# Fitting an antibody to an N-acetyltransferase

The starting design is an antibody Fv that rests its heavy chain (HC) and light chain (LC) mainly against the strands of an N-acetyltransferase. All structures here come from computer models, and the outcomes are predictions drawn from them rather than measurements.

Target: MISRLNKNEVDEIMRIWLDASMAAHDFIDKQYWIDKYEVVKNEYIPNSETFVYKDKNEIKGFISIINENFIGALFVDNKNQCEGIGSRLIDFVINKYNELSLTVYKDNLNAVDFYKKHNFKIISEDLDEDTNKVEFMMMRQRS

Starting design: VH: QVQLQESGPGLVKPSQTLSLTCSFSGFSLTRPASAVGWIRQPSGKGLEWLAYIDWEDDKNYNPSLKSRLTISKDTSKNQVSLKITSVTAADTAVYFCARIKRKAFAYWGQGTLVTVSS VL: DIQMTQSTSSLSASVGDRVTITCRASQRVEPLLAWYQQKPGKAVKLLIYYASRLQSGVPSRFSGSGSGTDYTLTISSLQQEDFATYFCQQSYDDTYTFGQGTKLEIK

A model of the two together, with the target as the first chain:
Amino acid sequence: MISRLNKNEVDEIMRIWLDASMAAHDFIDKQYWIDKYEVVKNEYIPNSETFVYKDKNEIKGFISIINENFIGALFVDNKNQCEGIGSRLIDFVINKYNELSLTVYKDNLNAVDFYKKHNFKIISEDLDEDTNKVEFMMMRQRS
Amino acid sequence: QVQLQESGPGLVKPSQTLSLTCSFSGFSLTRPASAVGWIRQPSGKGLEWLAYIDWEDDKNYNPSLKSRLTISKDTSKNQVSLKITSVTAADTAVYFCARIKRKAFAYWGQGTLVTVSS
Amino acid sequence: DIQMTQSTSSLSASVGDRVTITCRASQRVEPLLAWYQQKPGKAVKLLIYYASRLQSGVPSRFSGSGSGTDYTLTISSLQQEDFATYFCQQSYDDTYTFGQGTKLEIK
Repeated sequence: MISRLNKNEVDEIMRIWLDASMAAHDFIDKQYWIDKYEVVKNEYIPNSETFVYKDKNEIKGFISIINENFIGALFVDNKNQCEGIGSRLIDFVINKYNELSLTVYKDNLNAVDFYKKHNFKIISEDLDEDTNKVEFMMMRQRS
Repeated sequence: QVQLQESGPGLVKPSQTLSLTCSFSGFSLTRPASAVGWIRQPSGKGLEWLAYIDWEDDKNYNPSLKSRLTISKDTSKNQVSLKITSVTAADTAVYFCARIKRKAFAYWGQGTLVTVSS
Repeated sequence: DIQMTQSTSSLSASVGDRVTITCRASQRVEPLLAWYQQKPGKAVKLLIYYASRLQSGVPSRFSGSGSGTDYTLTISSLQQEDFATYFCQQSYDDTYTFGQGTKLEIK
């Protein structure tokens, strides 16, 4: 079941965000994600349209969209990986928005492969100076 | 801090080769995804991209000017050079170099005026 | 060649106004569109990259939007320091093409 984020659910998606970010990015110091926690919670989430995937009243993943065209976050709870939740979330927003883009670290191979399978193409790359890691800009257009 | 500075001859005679150098600090062309480009602006006119060179020594040129342009780098000196052959009065402009990030010109030099006059 | 058109060469506005500057591409360039500010005697400044992302150090009153071929730069409440010339730029096809610029002047 995919629904809009409620205010009382913000702390749970933040737990998912932190745990999943650290697990997916073993090439980046975990302290980087801890330091970003408050900015994500208090600035990025309130300024995005966030959808949550719930099963039996448990939030298992979420996706955040900025400006109706940018995926700011897509995260699945670590314990619920490999259940197709990420695909369901991305398909939901693909059906809702015509053109979507995102950034993803080059070294996050699973995420890059995931987005390629959903017809995102790499259109740019850049060095993130905060982490010293290369990011891809990826985009999907409906024909 | 990222800084770029252009240097050039100021005055060039028609038919000669214009040589420009961009000296920069605060980043390096040895780092992944790094690139530097050249842009010019004739007096009272818009901006025109000329060329870029990246960390892998890949080069790209404005197609309308490609036959006259050569871009190169010296990564040990943090310099990028541009040559424009067979100049005419149409090449009179302020020339900028800029650091490319995310396919945009993120940091610019102040520019250097080059006048082509006999 | 992708061409970028800023059909308005100059705009007059007052401090506090909401200002919109438009740019049209000859084909889709999303998201590879940027906005720049140029003032005499100052370095050219990147404002917006990837069509809508605010460059670090740029005030939040600046925003970019648009899709397909039509793009806008918005200044939500014009300040004295915002009077300048504004350029859009595409980088979709591994070339860089600028619009001709829009000069924002004091009314």

Numbering runs sequentially along each chain. HC Arg99, Lys101 and Arg102, in CDR-H3, form salt bridges with an acidic patch at target Asp126 and Glu129. LC Pro31 lies against target Ile123, Met137 and Met139, while LC Tyr50 hydrogen-bonds to target Ser124. Each trial mutates the baseline, the best design so far.

## 1. HC R31Q + A33W

Problem: What happens when CDR-H1 takes HC R31Q + A33W?

Solution: Predicted binding is greatly reduced. In the baseline, HC Arg31 hydrogen-bonds to target Asn132, and HC Ala33 touches target Glu125 and Asp126. The variant cannot be placed reliably, so no new contacts explain the loss. Both mutations are dropped.

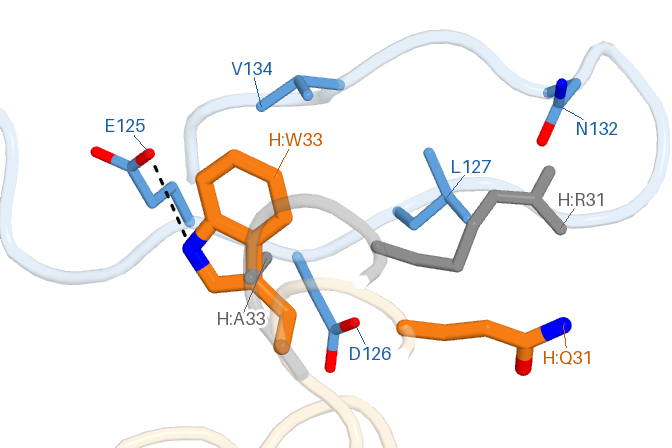
HC R31Q + A33W near target Glu125, Asp126 and Asn132, with old side chains gray, new ones orange and target residues blue. Dashes in these pictures mark polar contacts in a single prediction; some don't hold up in repeat predictions, and the text doesn't count them.

## 2. HC R102H + LC Y50F

Problem: How does the interface respond to HC R102H + LC Y50F?

Solution: The modelled interface deteriorates, and the baseline stays. HC His102 keeps the backbone hydrogen bond to target Asp126 but lacks arginine's salt bridge, and HC Lys101 loses its bridge there too. LC Phe50 still touches target Met137 but has no hydroxyl to offer target Ser124. Either mutation could be responsible.

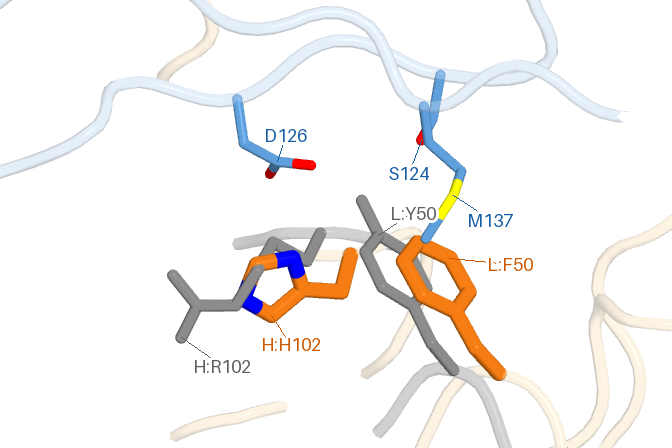
HC R102H + LC Y50F with target Ser124, Asp126 and Met137.

## 3. HC R99S + LC L32I

Problem: HC R99S + LC L32I removes a charge and moves a side-chain branch. What follows?

Solution: The pair is predicted to be very harmful and is discarded. HC Arg99 ordinarily pairs with target Glu129, whereas LC Leu32 only grazes target Ile123. The missing charge is a plausible cause, but the variant's position is too uncertain to tell.

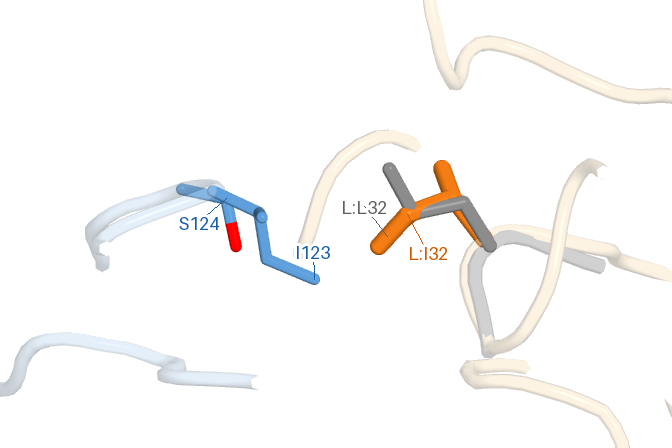
LC L32I beside target Ile123 and Ser124.

## 4. HC K103P + LC R53W

Problem: What if rings replace basic side chains, as in HC K103P + LC R53W?

Solution: This is predicted to diminish binding sharply. In the baseline, which stands, HC Lys103 leans on target Ser124 and LC Arg53 on target Phe70. Proline might distort CDR-H3, though there is no dependable model of the variant to confirm it.

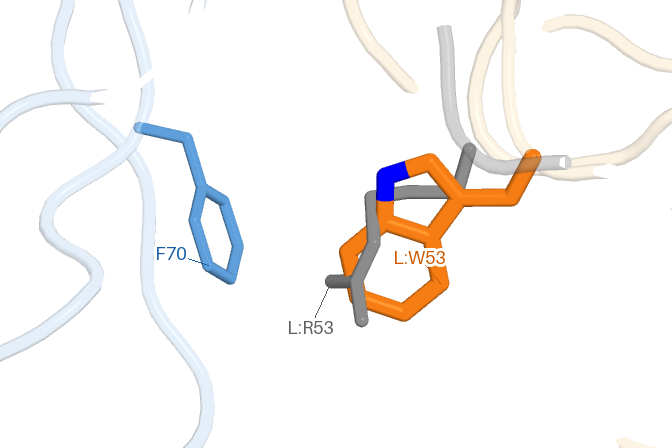
LC R53W next to target Phe70.

## 5. HC A33F + LC E30W

Problem: Each chain gains an aromatic residue in HC A33F + LC E30W. How does the design fare?

Solution: Predicted binding is improved, and both mutations enter the baseline. HC Phe33 keeps alanine's contacts and also reaches target Val134. LC Glu30 hydrogen-bonds to target Asn69 but sits near the like charge of Glu99; its replacement spreads over target Asn69, Glu99, Leu100, Ser101 and Met139. Broader packing and less repulsion probably outweigh the salt bridge that HC Arg102 loses with target Asp126.

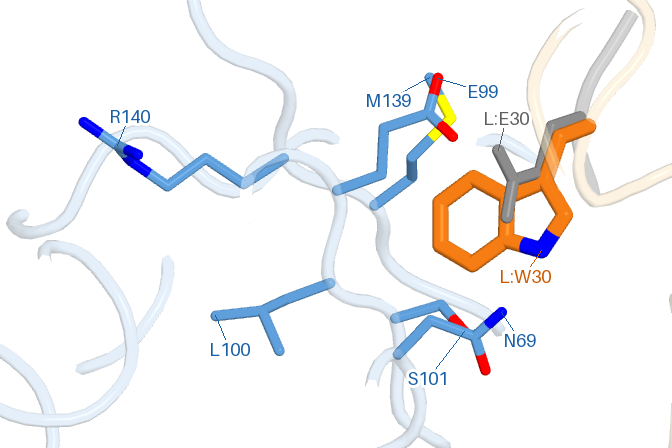
LC E30W among target Asn69, Glu99, Leu100, Ser101 and Met139.

## 6. LC R28Y + Y92R

Problem: What comes of arginine and tyrosine trading places in LC R28Y + Y92R?

Solution: The exchange is predicted to boost binding and is carried forward. LC Arg28 has a salt bridge to target Glu99 and a hydrogen bond to Gln141; tyrosine instead hydrogen-bonds to Glu99 and rests against both. LC Pro31 loses touch with target Met139. LC position 92 has no lasting target contact before or after, but an indirect contribution remains possible.

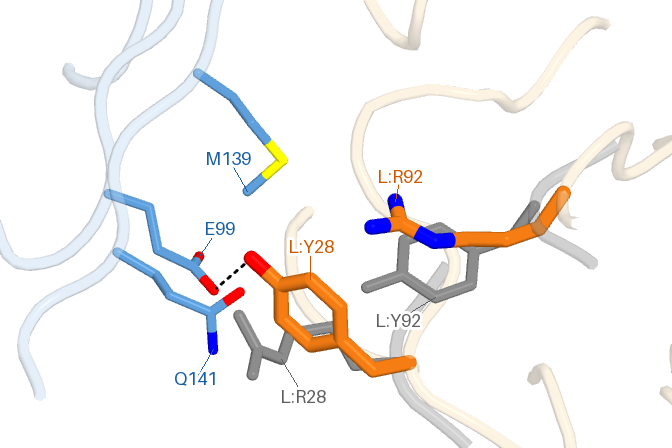
LC R28Y + Y92R with target Glu99, Met139 and Gln141.

## 7. HC R102K + LC Y50F

Problem: HC R102K + LC Y50F preserves a charge and a ring. What is the effect?

Solution: Predicted binding is reduced, so neither is kept. HC Lys102 meets target Asp126 just as arginine does, but LC Phe50 gives up target Ser124. LC Pro31 also slips off target Met137, and LC Leu32 off target Ile123. The missing hydroxyl is again a suspect, though it is not tested alone.

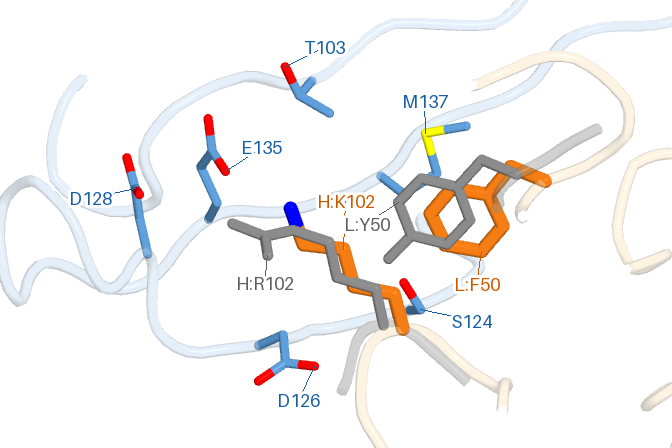
HC R102K + LC Y50F near target Ser124, Asp126 and Met137.

## 8. LC Y28M + R53W

Problem: One loop loses a ring and another gains one in LC Y28M + R53W. Where does the balance fall?

Solution: The combination is predicted to be harmful and is set aside. LC Trp53 extends beyond target Phe70 to Thr103 and Met137. LC Met28, however, loses tyrosine's hold on target Glu99 and merely brushes Met139 and Gln141, which may cost more than the tryptophan adds.

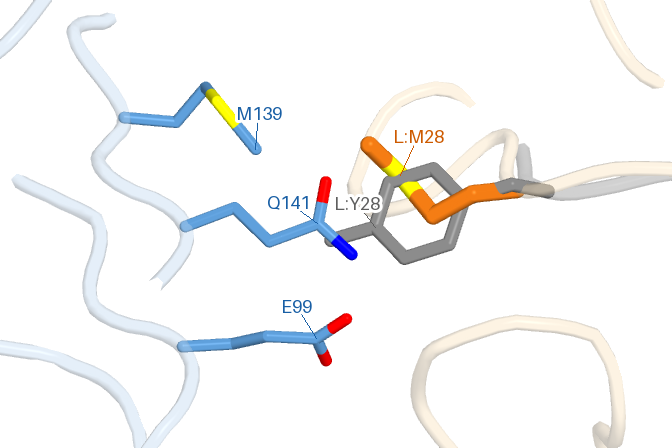
LC Y28M beside target Glu99, Met139 and Gln141.

## 9. LC P31A + R92K

Problem: What does LC P31A + R92K do to the light chain's fit?

Solution: The modelled interface improves, giving a new baseline. Where LC Pro31 touches target Ile123 and Met137, alanine touches Met139. LC Trp30 moves from target Asn69 and Glu99 onto Ile123, LC Ser52 gains a hydrogen bond to target Asn69, and LC Ser67 meets target Glu99. Since LC Lys92, like arginine, makes no stable contact, the likelier explanation is that removing the rigid proline lets the chain settle differently.

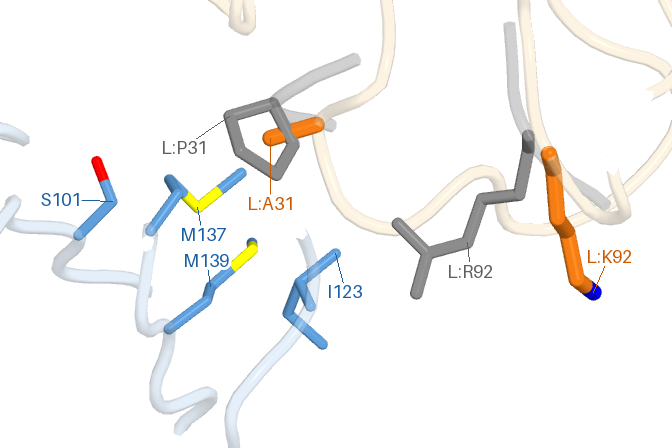
LC P31A + R92K with target Ile123, Met137 and Met139.

## 10. LC Y50P + S52G

Problem: How does CDR-L2 take LC Y50P + S52G?

Solution: Predicted binding is severely reduced, and the baseline holds. LC Pro50 retains target Met137 but loses Thr103 and the hydrogen bond to Ser124. LC Gly52 keeps a backbone bond to target Asn67 but has no side chain for Asn69. Other packing also falls away, and a salt bridge gained between HC Lys101 and target Glu129 evidently cannot compensate.

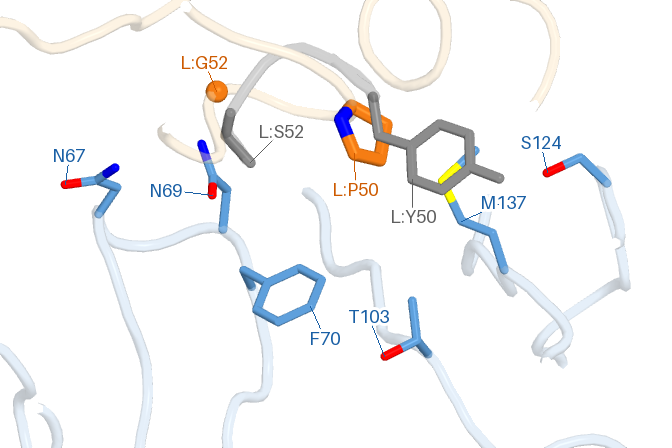
LC Y50P + S52G near target Asn67, Asn69, Thr103, Ser124 and Met137.

## 11. LC Y28R + A31P

Problem: LC Y28R + A31P restores two starting residues. How do they behave in this setting?

Solution: The modelled interface deteriorates markedly, and both are rejected. LC Arg28 trades tyrosine's hydrogen bond and packing for a salt bridge to target Glu99. LC Pro31 reclaims target Ile123 and Met137, LC Trp30 shifts back, and the recent gains at LC Ser52 and Ser67 vanish. This reversal suggests that proline imposes a less favorable arrangement.

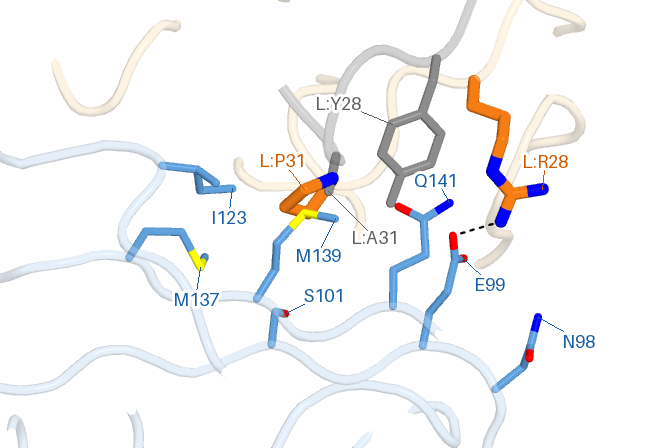
LC Y28R + A31P with target Glu99, Ile123, Met137 and Met139.

## 12. HC F33N + LC R53W

Problem: What results from pairing a small amide with a large ring in HC F33N + LC R53W?

Solution: Predicted binding is essentially unchanged, and the baseline remains. HC Asn33 loses target Val134 but hydrogen-bonds to Glu125, while LC Trp53 adds target Thr103 to Phe70. Meanwhile LC Ser52 releases target Asn69, and LC Ser67 and Gly68 release target Glu99. Gains and losses seem to cancel.

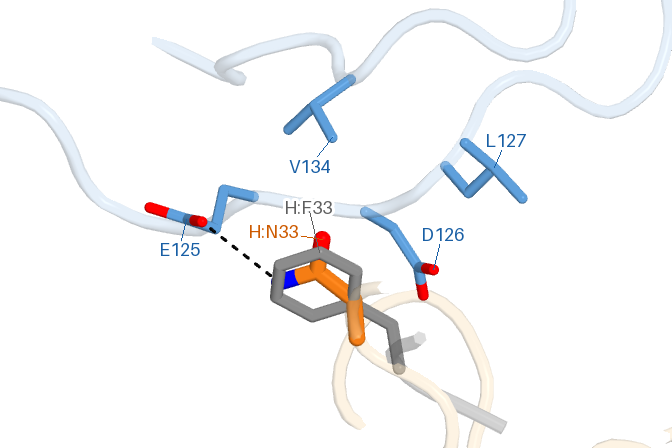
HC F33N among target Glu125, Asp126 and Val134.

## 13. HC R31T + LC Y28R

Problem: What if one chain sheds an arginine and the other acquires one, in HC R31T + LC Y28R?

Solution: The pair is predicted to be roughly harmless, but is not adopted. HC Thr31 loses the hydrogen bond to target Asn132 and only skims Leu127. LC Arg28 replaces tyrosine's hydrogen bond to target Glu99 with a salt bridge and still touches Gln141. Unless the effects offset each other, arginine is acceptable here, which points to proline as the trouble in trial 11.

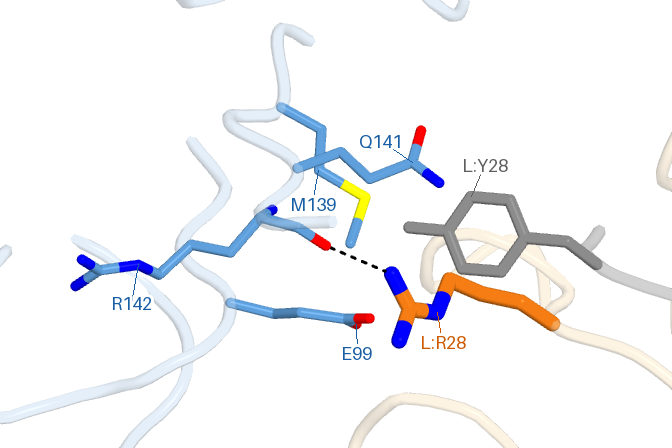
LC Y28R beside target Glu99, Gln141 and Arg142.

## 14. HC K101M + LC Y28R

Problem: How does the same arginine fare with a different partner, in HC K101M + LC Y28R?

Solution: These mutations are predicted to diminish binding and are dropped. HC Met101 stays against target Glu129 but loses lysine's salt bridge to Asp126 and hydrogen bond to the Leu127 backbone. LC Arg28 engages target Gln141 without Glu99, and LC Trp30 leaves target Ile123. Comparison with trial 13 suggests that losing lysine is the main cost.

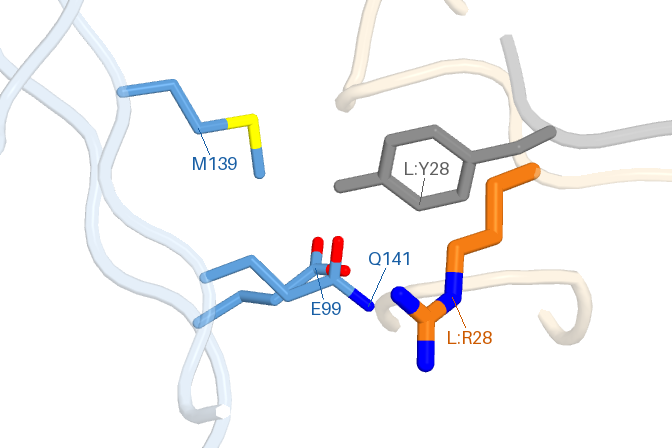
LC Y28R near target Glu99, Met139 and Gln141.

## What this target wants

The best design comes from trial 9 and carries HC A33F with LC R28Y + E30W + P31A + Y92K. Its predicted binding is greatly improved over the start, and its interface is modelled with confidence.

Final design: VH: QVQLQESGPGLVKPSQTLSLTCSFSGFSLTRPFSAVGWIRQPSGKGLEWLAYIDWEDDKNYNPSLKSRLTISKDTSKNQVSLKITSVTAADTAVYFCARIKRKAFAYWGQGTLVTVSS VL: DIQMTQSTSSLSASVGDRVTITCRASQYVWALLAWYQQKPGKAVKLLIYYASRLQSGVPSRFSGSGSGTDYTLTISSLQQEDFATYFCQQSKDDTYTFGQGTKLEIK

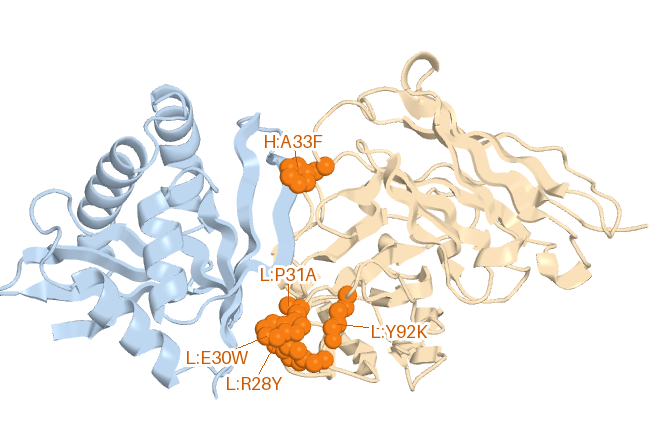
The final complex, with the target pale blue, the binder pale orange and side chains that differ from the start as orange spheres.

The predictions favor positive side chains at HC 99 and 101, facing target Glu129 and Asp126, supported by a backbone hydrogen bond from HC 102. Phenylalanine at HC 33 covers target Glu125, Asp126 and Val134, although asparagine appears workable too.

On the light chain, they favor tryptophan at 30, against target Lys121, Ile123 and Met139, with a small alanine at LC 31. LC 28 seems to need a partner for target Glu99, either tyrosine or arginine. Hydroxyl-bearing LC Tyr50 and Ser52 suit target Ser124 and Asn69.

They argue against neutralizing HC 99 or 101, removing those hydroxyls, placing an acid near target Glu99, or putting proline at LC 31, LC 50 or HC 103. Extra bulk at LC 53 brings no net predicted gain in any pairing tried. Because every trial changes two residues, these preferences for individual positions remain inferences.